Antibody Fv variants against an Acinetobacter phage CI repressor N-terminal domain protein

Target sequence: MNIQDLISHYGVKNKSQLAIKLKVGRSTMTEWEDNGIPPQIQATFEVQTNGVLKADRSALNLRFKTFRDSETKPQALTA

Starting Fv: VH: EVQLQQSGAELVKPGASVKLSCTASGFIFTKYSMHWVKQRPEQGLEWIGRIKIKTGRTRYDPKFQGKATITADTSSNSAYLQVSSLTSEDTAVYYCARDDIPYMIMDYWGQGTSVTVSS VL: DIQMTQTTSSLSASLGDRVTISCRASQDIMGMLNWYQQKPDGTVKLLIYYARRLESGVPSRFSGSGSGTDYSLTISNLEQEDVATYFCQQTFIVSPTFGGGTKLEIK

This is the structural model for those sequences.
Amino acid sequence: MNIQDLISHYGVKNKSQLAIKLKVGRSTMTEWEDNGIPPQIQATFEVQTNGVLKADRSALNLRFKTFRDSETKPQALTA
Amino acid sequence: EVQLQQSGAELVKPGASVKLSCTASGFIFTKYSMHWVKQRPEQGLEWIGRIKIKTGRTRYDPKFQGKATITADTSSNSAYLQVSSLTSEDTAVYYCARDDIPYMIMDYWGQGTSVTVSS
Amino acid sequence: DIQMTQTTSSLSASLGDRVTISCRASQDIMGMLNWYQQKPDGTVKLLIYYARRLESGVPSRFSGSGSGTDYSLTISNLEQEDVATYFCQQTFIVSPTFGGGTKLEIK
């Protein structure tokens, strides 16, 4: 997911209101736009929303060579 | 093998500036961000800022804005921290640490550089 | 800013013991918590990332747990080489912040 997906899911007007909703700063929003939302944060959103928000498959698997049922593997990950 | 080699200890006078180096080897330098962390006795670890090596974009903790300047030189695989207008509060050990974007994980640290500001 | 609190600044234990070091965040950090070991010589190493993931090359006697605001590092079967100061760090927001550290000594 990206910032726009979060804006839509939480029903806020813009990036600034998303930052308030999530209790993060504007610098953090800029960081997420420039670098992507960190994998752990994306995974947490997917769990919290029961899969309505989906973590990027590539972000979850950056340290792995093989894709399997990656979005549902809670035990998946050592480097 | 991943290595971050930092420059040697510095003894400097108040009001001066110091520029510390952190030279990377064993990985693709431009894939990473380089962070700088300050440690004073009794104060613990403080994040100074970071540079995204590929773009040169920096970000600083507000406490270090205007005090610290982070740069990088891809031709020498080196990142730098300049600390200006030195006071006794700048006496510390300074670490560089890499971060594999977007993970926000400082997985390798340099050995630290001791800076002593004495009158 | 997110304040990270390690209420125990110093801890004394015996070889072979199991010790647990606590870390609390001033807000939910969504598991964006790392643990670092600083040896007496100043060497800093990553132990645990994302609250519970063991970094490559770190002994399995180290483990991390927690979620939300409350996190812990556990060292089982304490060894002499584990004498160090342990720092938690949040990386949920800019600026990343560290706990005050917990110094572990062998008695």
């Amino acid at each position: 997911m990206n910032i726009q997906d979060l804006i839509s899911h939480y029903g806020v007007k813009n990036k600034s209101q998303l930052a308030i909703k999530l209790k993060v700063g504007r610098s953090t929003m800029t960081e997420w736009e420039d670098n992507g939302i960190p994998p752990q944060i994306q995974a947490t959103f997917e769990v919290q929303t029961n899969g309505v928000l989906k973590a990027d498959r590539s972000a979850l698997n950056l340290r792995f060579k093989t894709f399997r049922d990656s979005e549902t593997k809670p035990q998946a990950l050592t480097a | 093998e991943v290595q971050l080699q930092q420059s040697g200890a510095e003894l400097v006078k108040p009001g001066a500036s110091v520029k510390l180096s952190c030279t990377a080897s064993g990985f693709i330098f431009t894939k990473y961000s380089m962070h700088w962390v300050k440690q004073r006795p009794e104060q613990g670890l403080e994040w100074i800022g970071r540079i995204k090596i590929k773009t040169g974009r920096t970000r600083y903790d507000p406490k270090f804005q205007g005090k610290a300047t982070i740069t990088a030189d891809t031709s020498s695989n080196s990142a730098y921290l300049q600390v200006s207008s030195l006071t006794s509060e700048d006496t510390a050990v300074y670490y560089c640490a890499r971060d594999d974007i977007p993970y926000m994980i400082m997985d390798y640290w340099g050995q630290g550089t001791s800076v002593t500001v004495s009158s | 800013d997110i304040q990270m609190t390690q209420t125990t600044s110093s801890l004394s234990a015996s070889l072979g013991d199991r010790v647990t070091i606590s870390c609390r965040a001033s807000q939910d950090i969504m598991g964006m918590l790392n643990w670092y070991q600083q040896k007496p010589d100043g060497t800093v190493k990553l132990l645990i990332y994302y609250a519970r993931r063991l970094e490559s090359g770190v002994p399995s006697r180290f483990s991390g747990s927690g979620s939300g605001t409350d996190y812990s590092l556990t060292i089982s079967n304490l060894e002499q080489e584990d004498v160090a100061t342990y720092f938690c760090q949040q990386t949920f927001i800019v600026s990343p912040t560290f706990g005050g550290g917990t110094k572990l000594e062998i008695k």

The target was a bacteriophage CI repressor N-terminal domain-containing protein from an unclassified Acinetobacter. Binder residues carry the prefix H: (heavy) or L: (light) and are numbered sequentially along each chain, not by an antibody scheme. Target residues have no prefix. Every structure and effect here was computed from a predicted complex, and none was measured.

The site was mostly helical. At the start, CDR-H2 faced its acidic side, with H:R50 and H:R59 pairing with E31 and H:R57 with D34. CDR-H3 lay against N35, P39, L62 and R63. The light chain covered a largely nonpolar surface, with L:M30 on T44 and F45, L:M32 on P38, Q40 and I41, and L:F92 on V24, W32 and I41. Each mutant was built on and compared with the reference, meaning the best design up to that point.

The first mutant combined K to T at position H:52 with G to L at position L:31, and predicted affinity fell. H:K52 in CDR-H2 had hydrogen-bonded to N35, while L:G31 in CDR-L1 had only grazed Q40. The mutant could not be placed reliably on the target. Threonine may have been too short to reach N35, or leucine too bulky for the glycine's place, but the two edits were not separated.

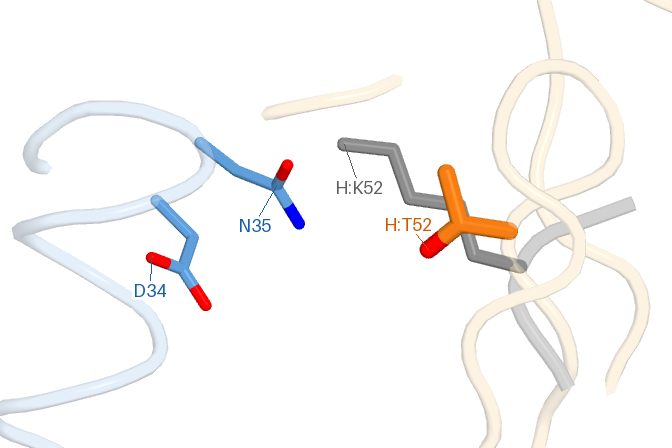
K to T at position H:52 near D34 and N35, with the old side chain in gray, the new one in orange and target residues in blue. These views use one predicted model apiece and draw its polar contacts as dashes; the text follows the consensus of the predictions, so the two can differ.

P to R at position H:102, together with T to S at position L:91, was predicted to strengthen binding. The proline in CDR-H3 had rested on N35 and L62, whereas the arginine only brushed P39. Neither residue at L:91 made lasting contact with the target. The pose shifted: H:K52 left N35 for a salt bridge with E31, H:R59 left E31 for a hydrogen bond with S27, L:M30 reached I41, and H:I101 lost N35. The gain may have come from this rearrangement, since the edited side chains touched so little. This mutant became the reference.

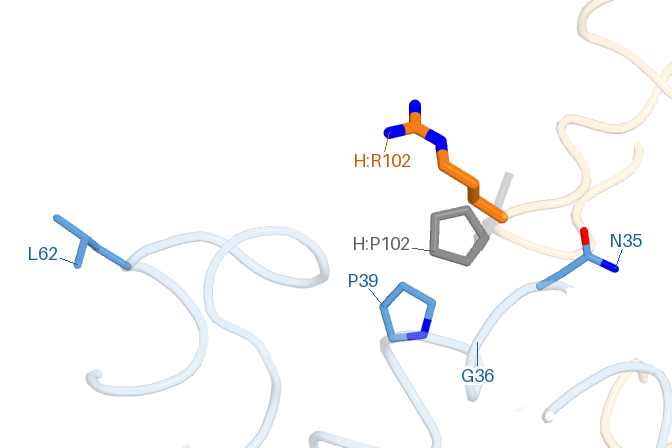
P to R at position H:102, shown with N35, G36, P39 and L62.

With Y to L at position H:103 and S to N at position L:95, predicted affinity rose. In the reference, the CDR-H3 tyrosine had lain against P39 alone. The leucine also reached L62 and R63, suggesting that a smaller, branched side chain fitted better among these residues. L:95 stayed clear of the target, though an indirect contribution could not be excluded. As the pose adjusted, H:I101 regained N35, H:R102 settled on L62 and H:D107 formed a salt bridge with R63, while L:I93 lost T28. Both edits were carried forward.

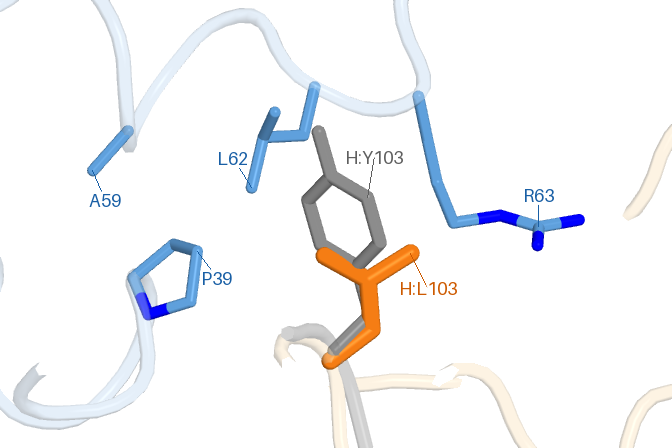
Y to L at position H:103, shown with P39, A59, L62 and R63.

A mutant carrying K to Y at position H:52 and M to Y at position L:30 was expected to be a much weaker binder. At H:52, the salt bridge with E31 gave way to a hydrogen bond and ring contact. In CDR-L1, L:Y30 kept T44 and F45 and added Q48, but lacked the methionine's contact with I41. H:R59 also moved from S27 back to E31. Losing the lysine's charge or the methionine's flexible fit could each have contributed.

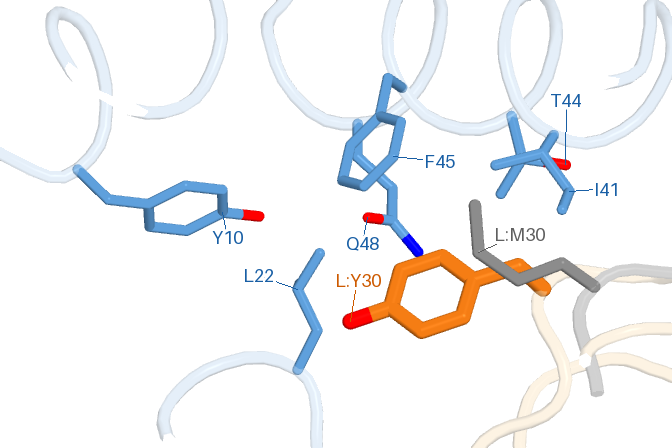
M to Y at position L:30, shown with Y10, L22, I41, T44, F45 and Q48.

The predicted effect of R to E at position H:102 with V to P at position L:94 was strongly negative. The arginine had lain on L62. The CDR-L3 valine had touched S27, T28 and E31, and its backbone had hydrogen-bonded to T28. No dependable pose emerged for the mutant. Proline has no backbone NH to donate, and glutamate reversed a charge near an acidic part of the target, so either edit was a plausible cause.

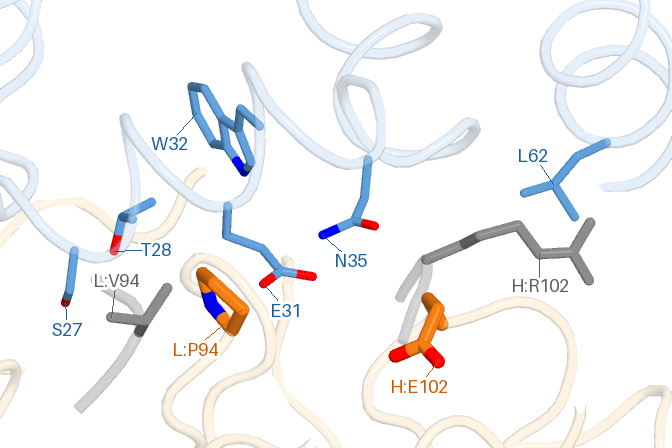
V to P at position L:94 and R to E at position H:102, shown with S27, T28, E31, W32, N35 and L62.

On its own, V to W at position L:94 was predicted to weaken binding. Tryptophan kept the backbone hydrogen bond to T28 and the contacts with S27 and T28, but lost E31. In the shifted pose, H:K52 returned from E31 to N35, H:R59 paired with E31 and L:I93 regained T28. The large ring apparently displaced the binder from a position that compact valine allowed.

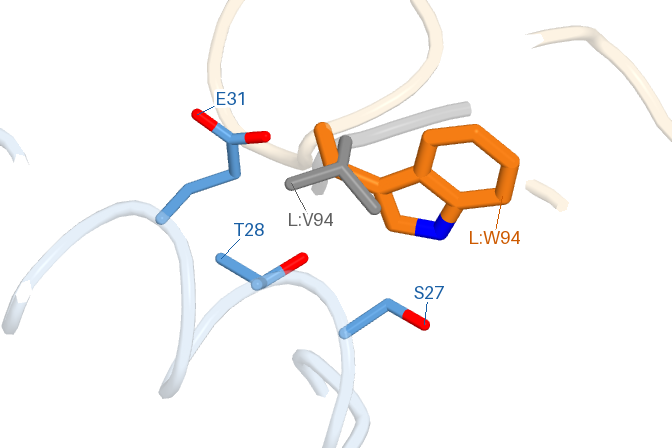
V to W at position L:94, shown with S27, T28 and E31.

Predicted affinity fell sharply with R to M at position H:102 and D to E at position H:107. These CDR-H3 residues had supplied a contact with L62 and a salt bridge with R63, respectively. The edits preserved a long side chain at one position and a negative charge at the other, yet the mutant's placement was too uncertain to assign new contacts or single out a cause.

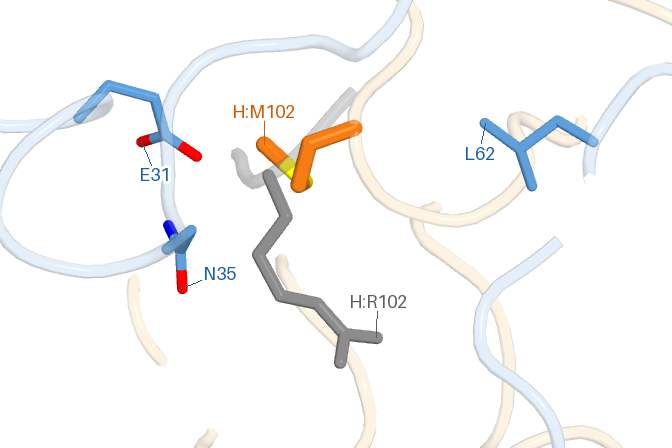
R to M at position H:102, shown with E31, N35 and L62.

In CDR-L2, Y to T at position L:50 plus R to Y at position L:53 was predicted to be highly damaging. L:Y50 had rested against Q40, and L:R53 had hydrogen-bonded to the backbone of A76 near the target's C terminus. The mutant had no well-defined binding position, and this result alone could not show which change mattered.

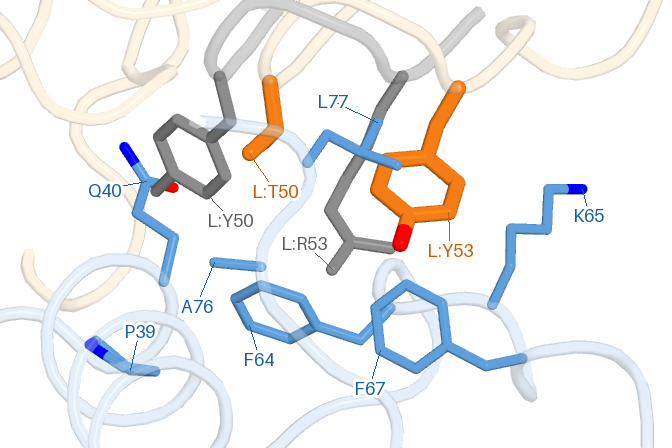
R to Y at position L:53 and Y to T at position L:50, shown with P39, Q40, F64, K65, F67, A76 and L77.

R to N at position H:102, made alone, was predicted to weaken binding greatly. The complex no longer took up a reliable pose, showing that a change here was enough to upset the prediction. The arginine's contact with L62 hardly explained so large an effect. Its combination of length and positive charge may have helped to position CDR-H3.

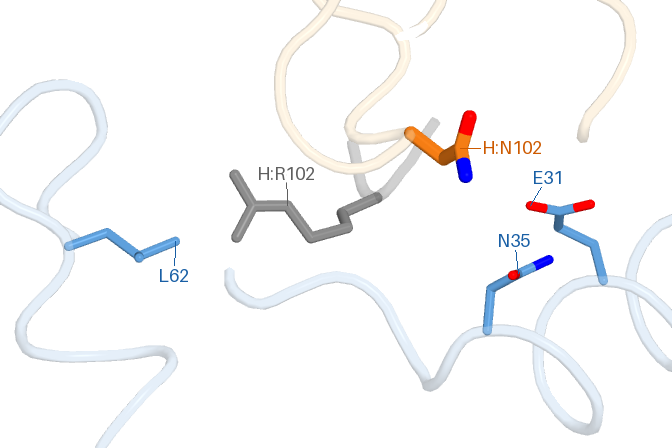
R to N at position H:102, shown with E31, N35 and L62.

M to W at position L:30 with I to S at position L:93 had a large negative predicted effect. The methionine had fitted against I41, T44 and F45, and the CDR-L3 isoleucine against V24. The mutant's pose was unresolved. A rigid indole may have crowded the first patch, or a small polar serine may have left V24 uncovered.

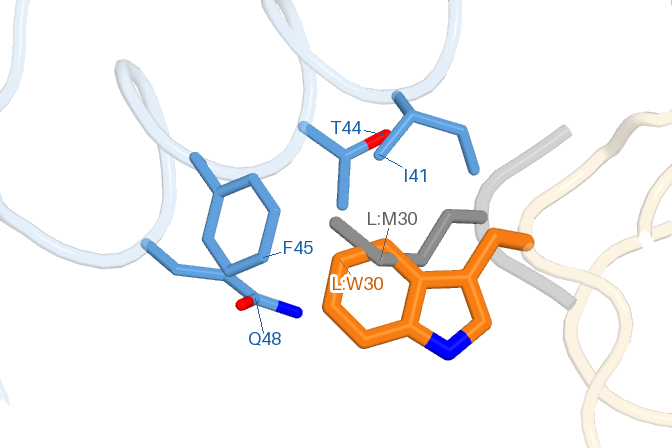
M to W at position L:30, shown with I41, T44, F45 and Q48.

Y to V at position L:49, in the framework, and I to T at position L:93 gave a mutant expected to bind far more weakly. L:Y49 had lain against R63, whereas the valine met F67. The threonine only skimmed V24 and T28. In the altered pose, H:R102 left L62 for N35 and a salt bridge with E31, while H:R50 lost E31 and H:I101 lost N35. Both mutants with a polar residue at L:93 had fared badly, consistent with V24 preferring a nonpolar partner, although each had a second edit.

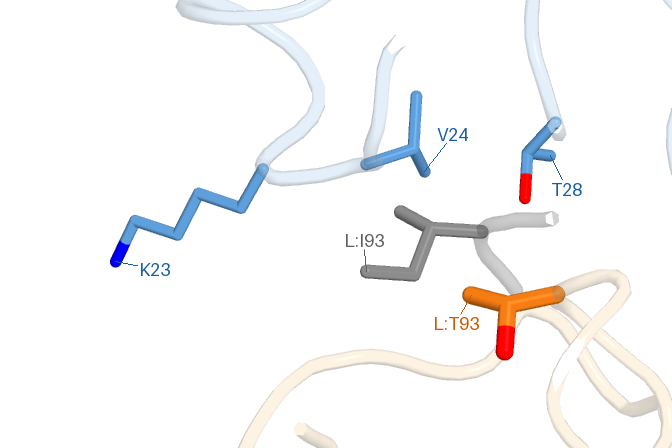
I to T at position L:93, shown with K23, V24 and T28.

When R to G at position H:102 was combined with R to I at position L:53, predicted affinity dropped steeply. The edits removed the side chains that had met L62 and the backbone of A76, and no trustworthy pose remained. Given the asparagine result, losing H:R102 might have been enough, so little could be concluded about isoleucine at L:53.

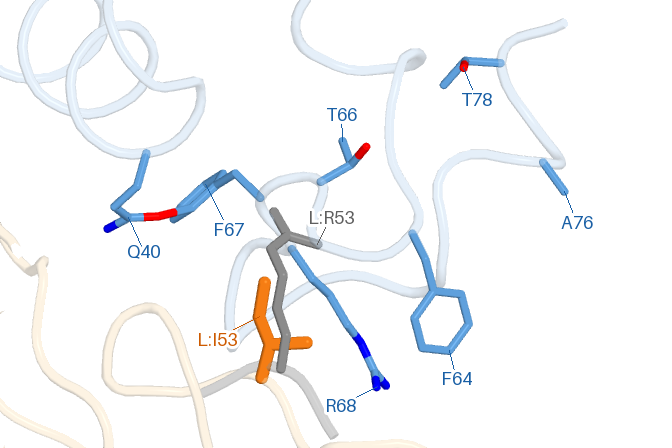
R to I at position L:53, shown with Q40, F64, T66, F67, R68, A76 and T78.

R to P at position H:102, restoring the starting residue, together with I to F at position H:105 was predicted to be very damaging. The arginine had touched L62 and the isoleucine had just reached R63, but neither replacement kept a consistent target contact. The pose moved, and the intervening H:L103 lost P39 and R63. The edits seemed to have disturbed the seating of CDR-H3 as a whole.

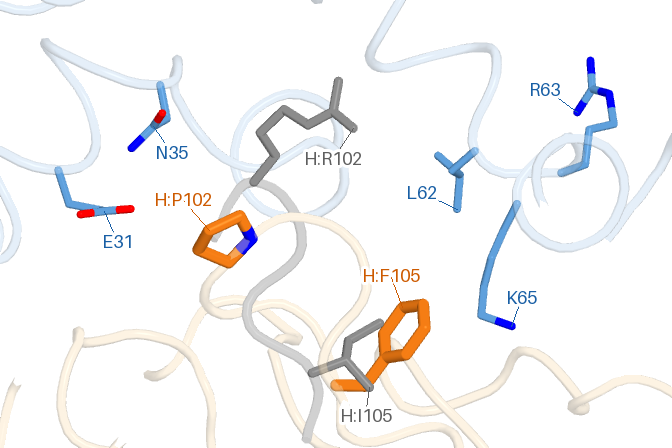
R to P at position H:102 and I to F at position H:105, shown with E31, N35, L62, R63 and K65.

E to Q at position L:55 was predicted to be tolerated, with essentially no change in affinity. The CDR-L2 glutamate had formed a salt bridge with R63, and glutamine made no stable contact. That bridge may have been dispensable because H:D107 also paired with R63. The reference kept the glutamate.

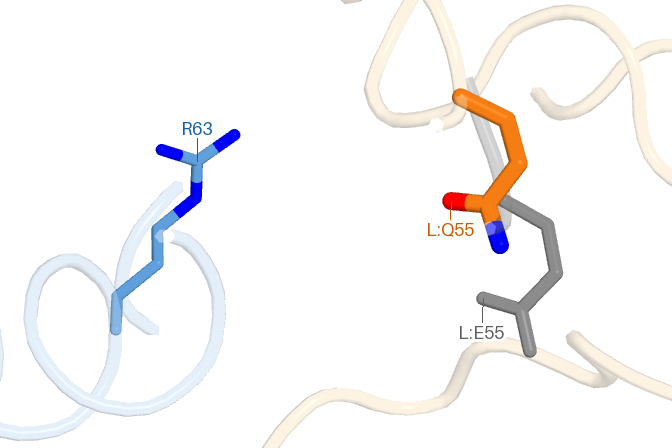
E to Q at position L:55, shown with R63.

R to Y at position L:53, this time alone, was predicted to be advantageous. In place of the arginine's hydrogen bond to the A76 backbone, the tyrosine hydrogen-bonded to R63 and laid its ring against R63 and F64. An uncharged aromatic plausibly suited this basic and aromatic pair. The pose shifted, and R63 lost H:L103 and its salt bridges with H:D107 and L:E55. In exchange, H:R102 paired with E71, H:L103 reached R68 and L:Y49 hydrogen-bonded to the R63 backbone. This mutant became the reference. It also implicated Y to T at position L:50, alone or in combination, in the earlier double mutant's predicted loss.

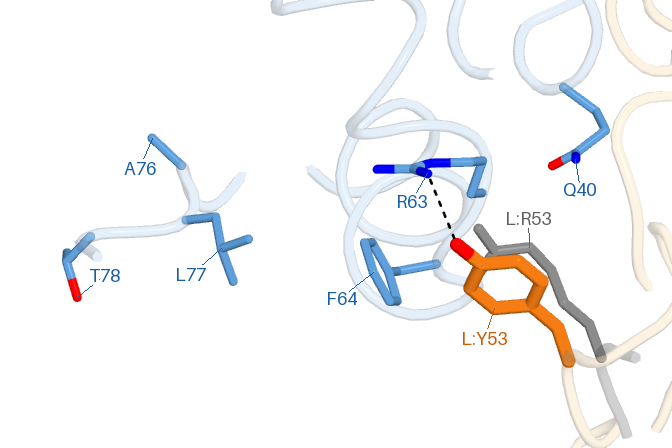
R to Y at position L:53, shown with Q40, R63, F64, A76, L77 and T78.

On this reference, E to Q at position L:55 lowered predicted affinity. The glutamate now formed a salt bridge with K65, which glutamine did not replace. The contacts of L:S56 with K65, H:R102 with E71 and H:L103 with R68 disappeared too. The same charge that had been dispensable beside R63 apparently helped to hold this stretch of the target in the new pose.

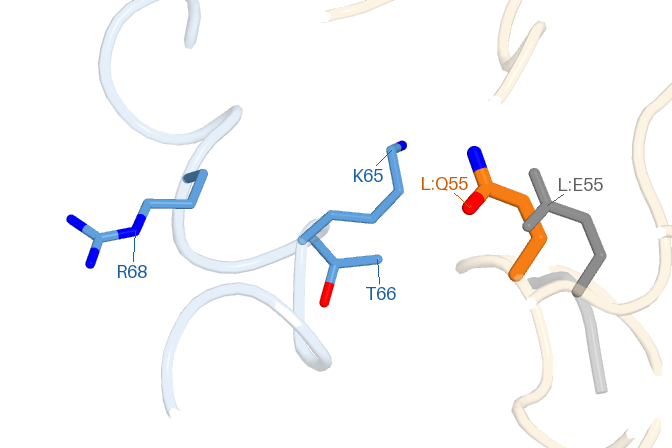
E to Q at position L:55, shown with K65, T66 and R68.

The best design overall carried H:R102, H:L103, L:S91, L:Y53 and L:N95. It had a confidently modelled interface and was expected to be a much stronger binder than the starting Fv.

Final Fv: VH: EVQLQQSGAELVKPGASVKLSCTASGFIFTKYSMHWVKQRPEQGLEWIGRIKIKTGRTRYDPKFQGKATITADTSSNSAYLQVSSLTSEDTAVYYCARDDIRLMIMDYWGQGTSVTVSS VL: DIQMTQTTSSLSASLGDRVTISCRASQDIMGMLNWYQQKPDGTVKLLIYYARYLESGVPSRFSGSGSGTDYSLTISNLEQEDVATYFCQQSFIVNPTFGGGTKLEIK

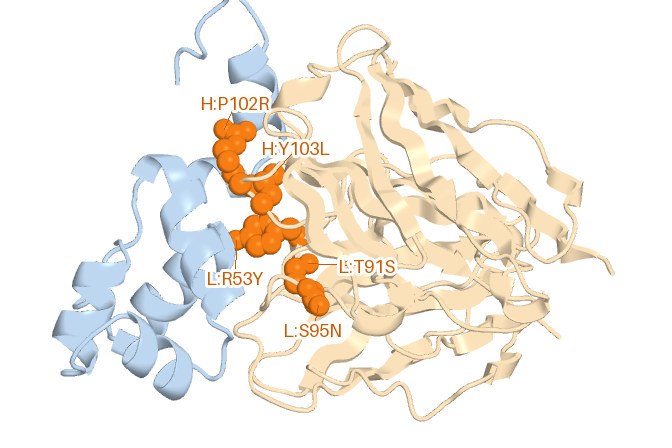
The final complex, with the target in pale blue, the binder in pale orange and side chains that differ from the start as orange spheres.

Overall, the predictions favored basic CDR-H2 residues facing E31 and D34, and nonpolar light-chain residues over V24, W32, I41 and F45. The latter included flexible methionine at L:30 and isoleucine at L:93, both tested only in paired edits, and L:M32 and L:F92, which were never varied. Compact valine suited L:94 beside T28. In CDR-H3, the predictions favored arginine at H:102, reaching L62 and E71, and leucine at H:103 against P39 and L62. Tyrosines at L:49, L:50 and L:53 surrounded R63, with the clearest support for L:Y53, and an acid at L:55 was favored once it faced K65. The changes to avoid, on these predictions, were replacing H:R102, putting a bulky ring at L:94 and neutralizing L:E55 in the final pose. Paired edits also argued, less firmly, against removing H:K52, shrinking L:Y49 or L:Y50, making L:30 aromatic or making L:93 polar.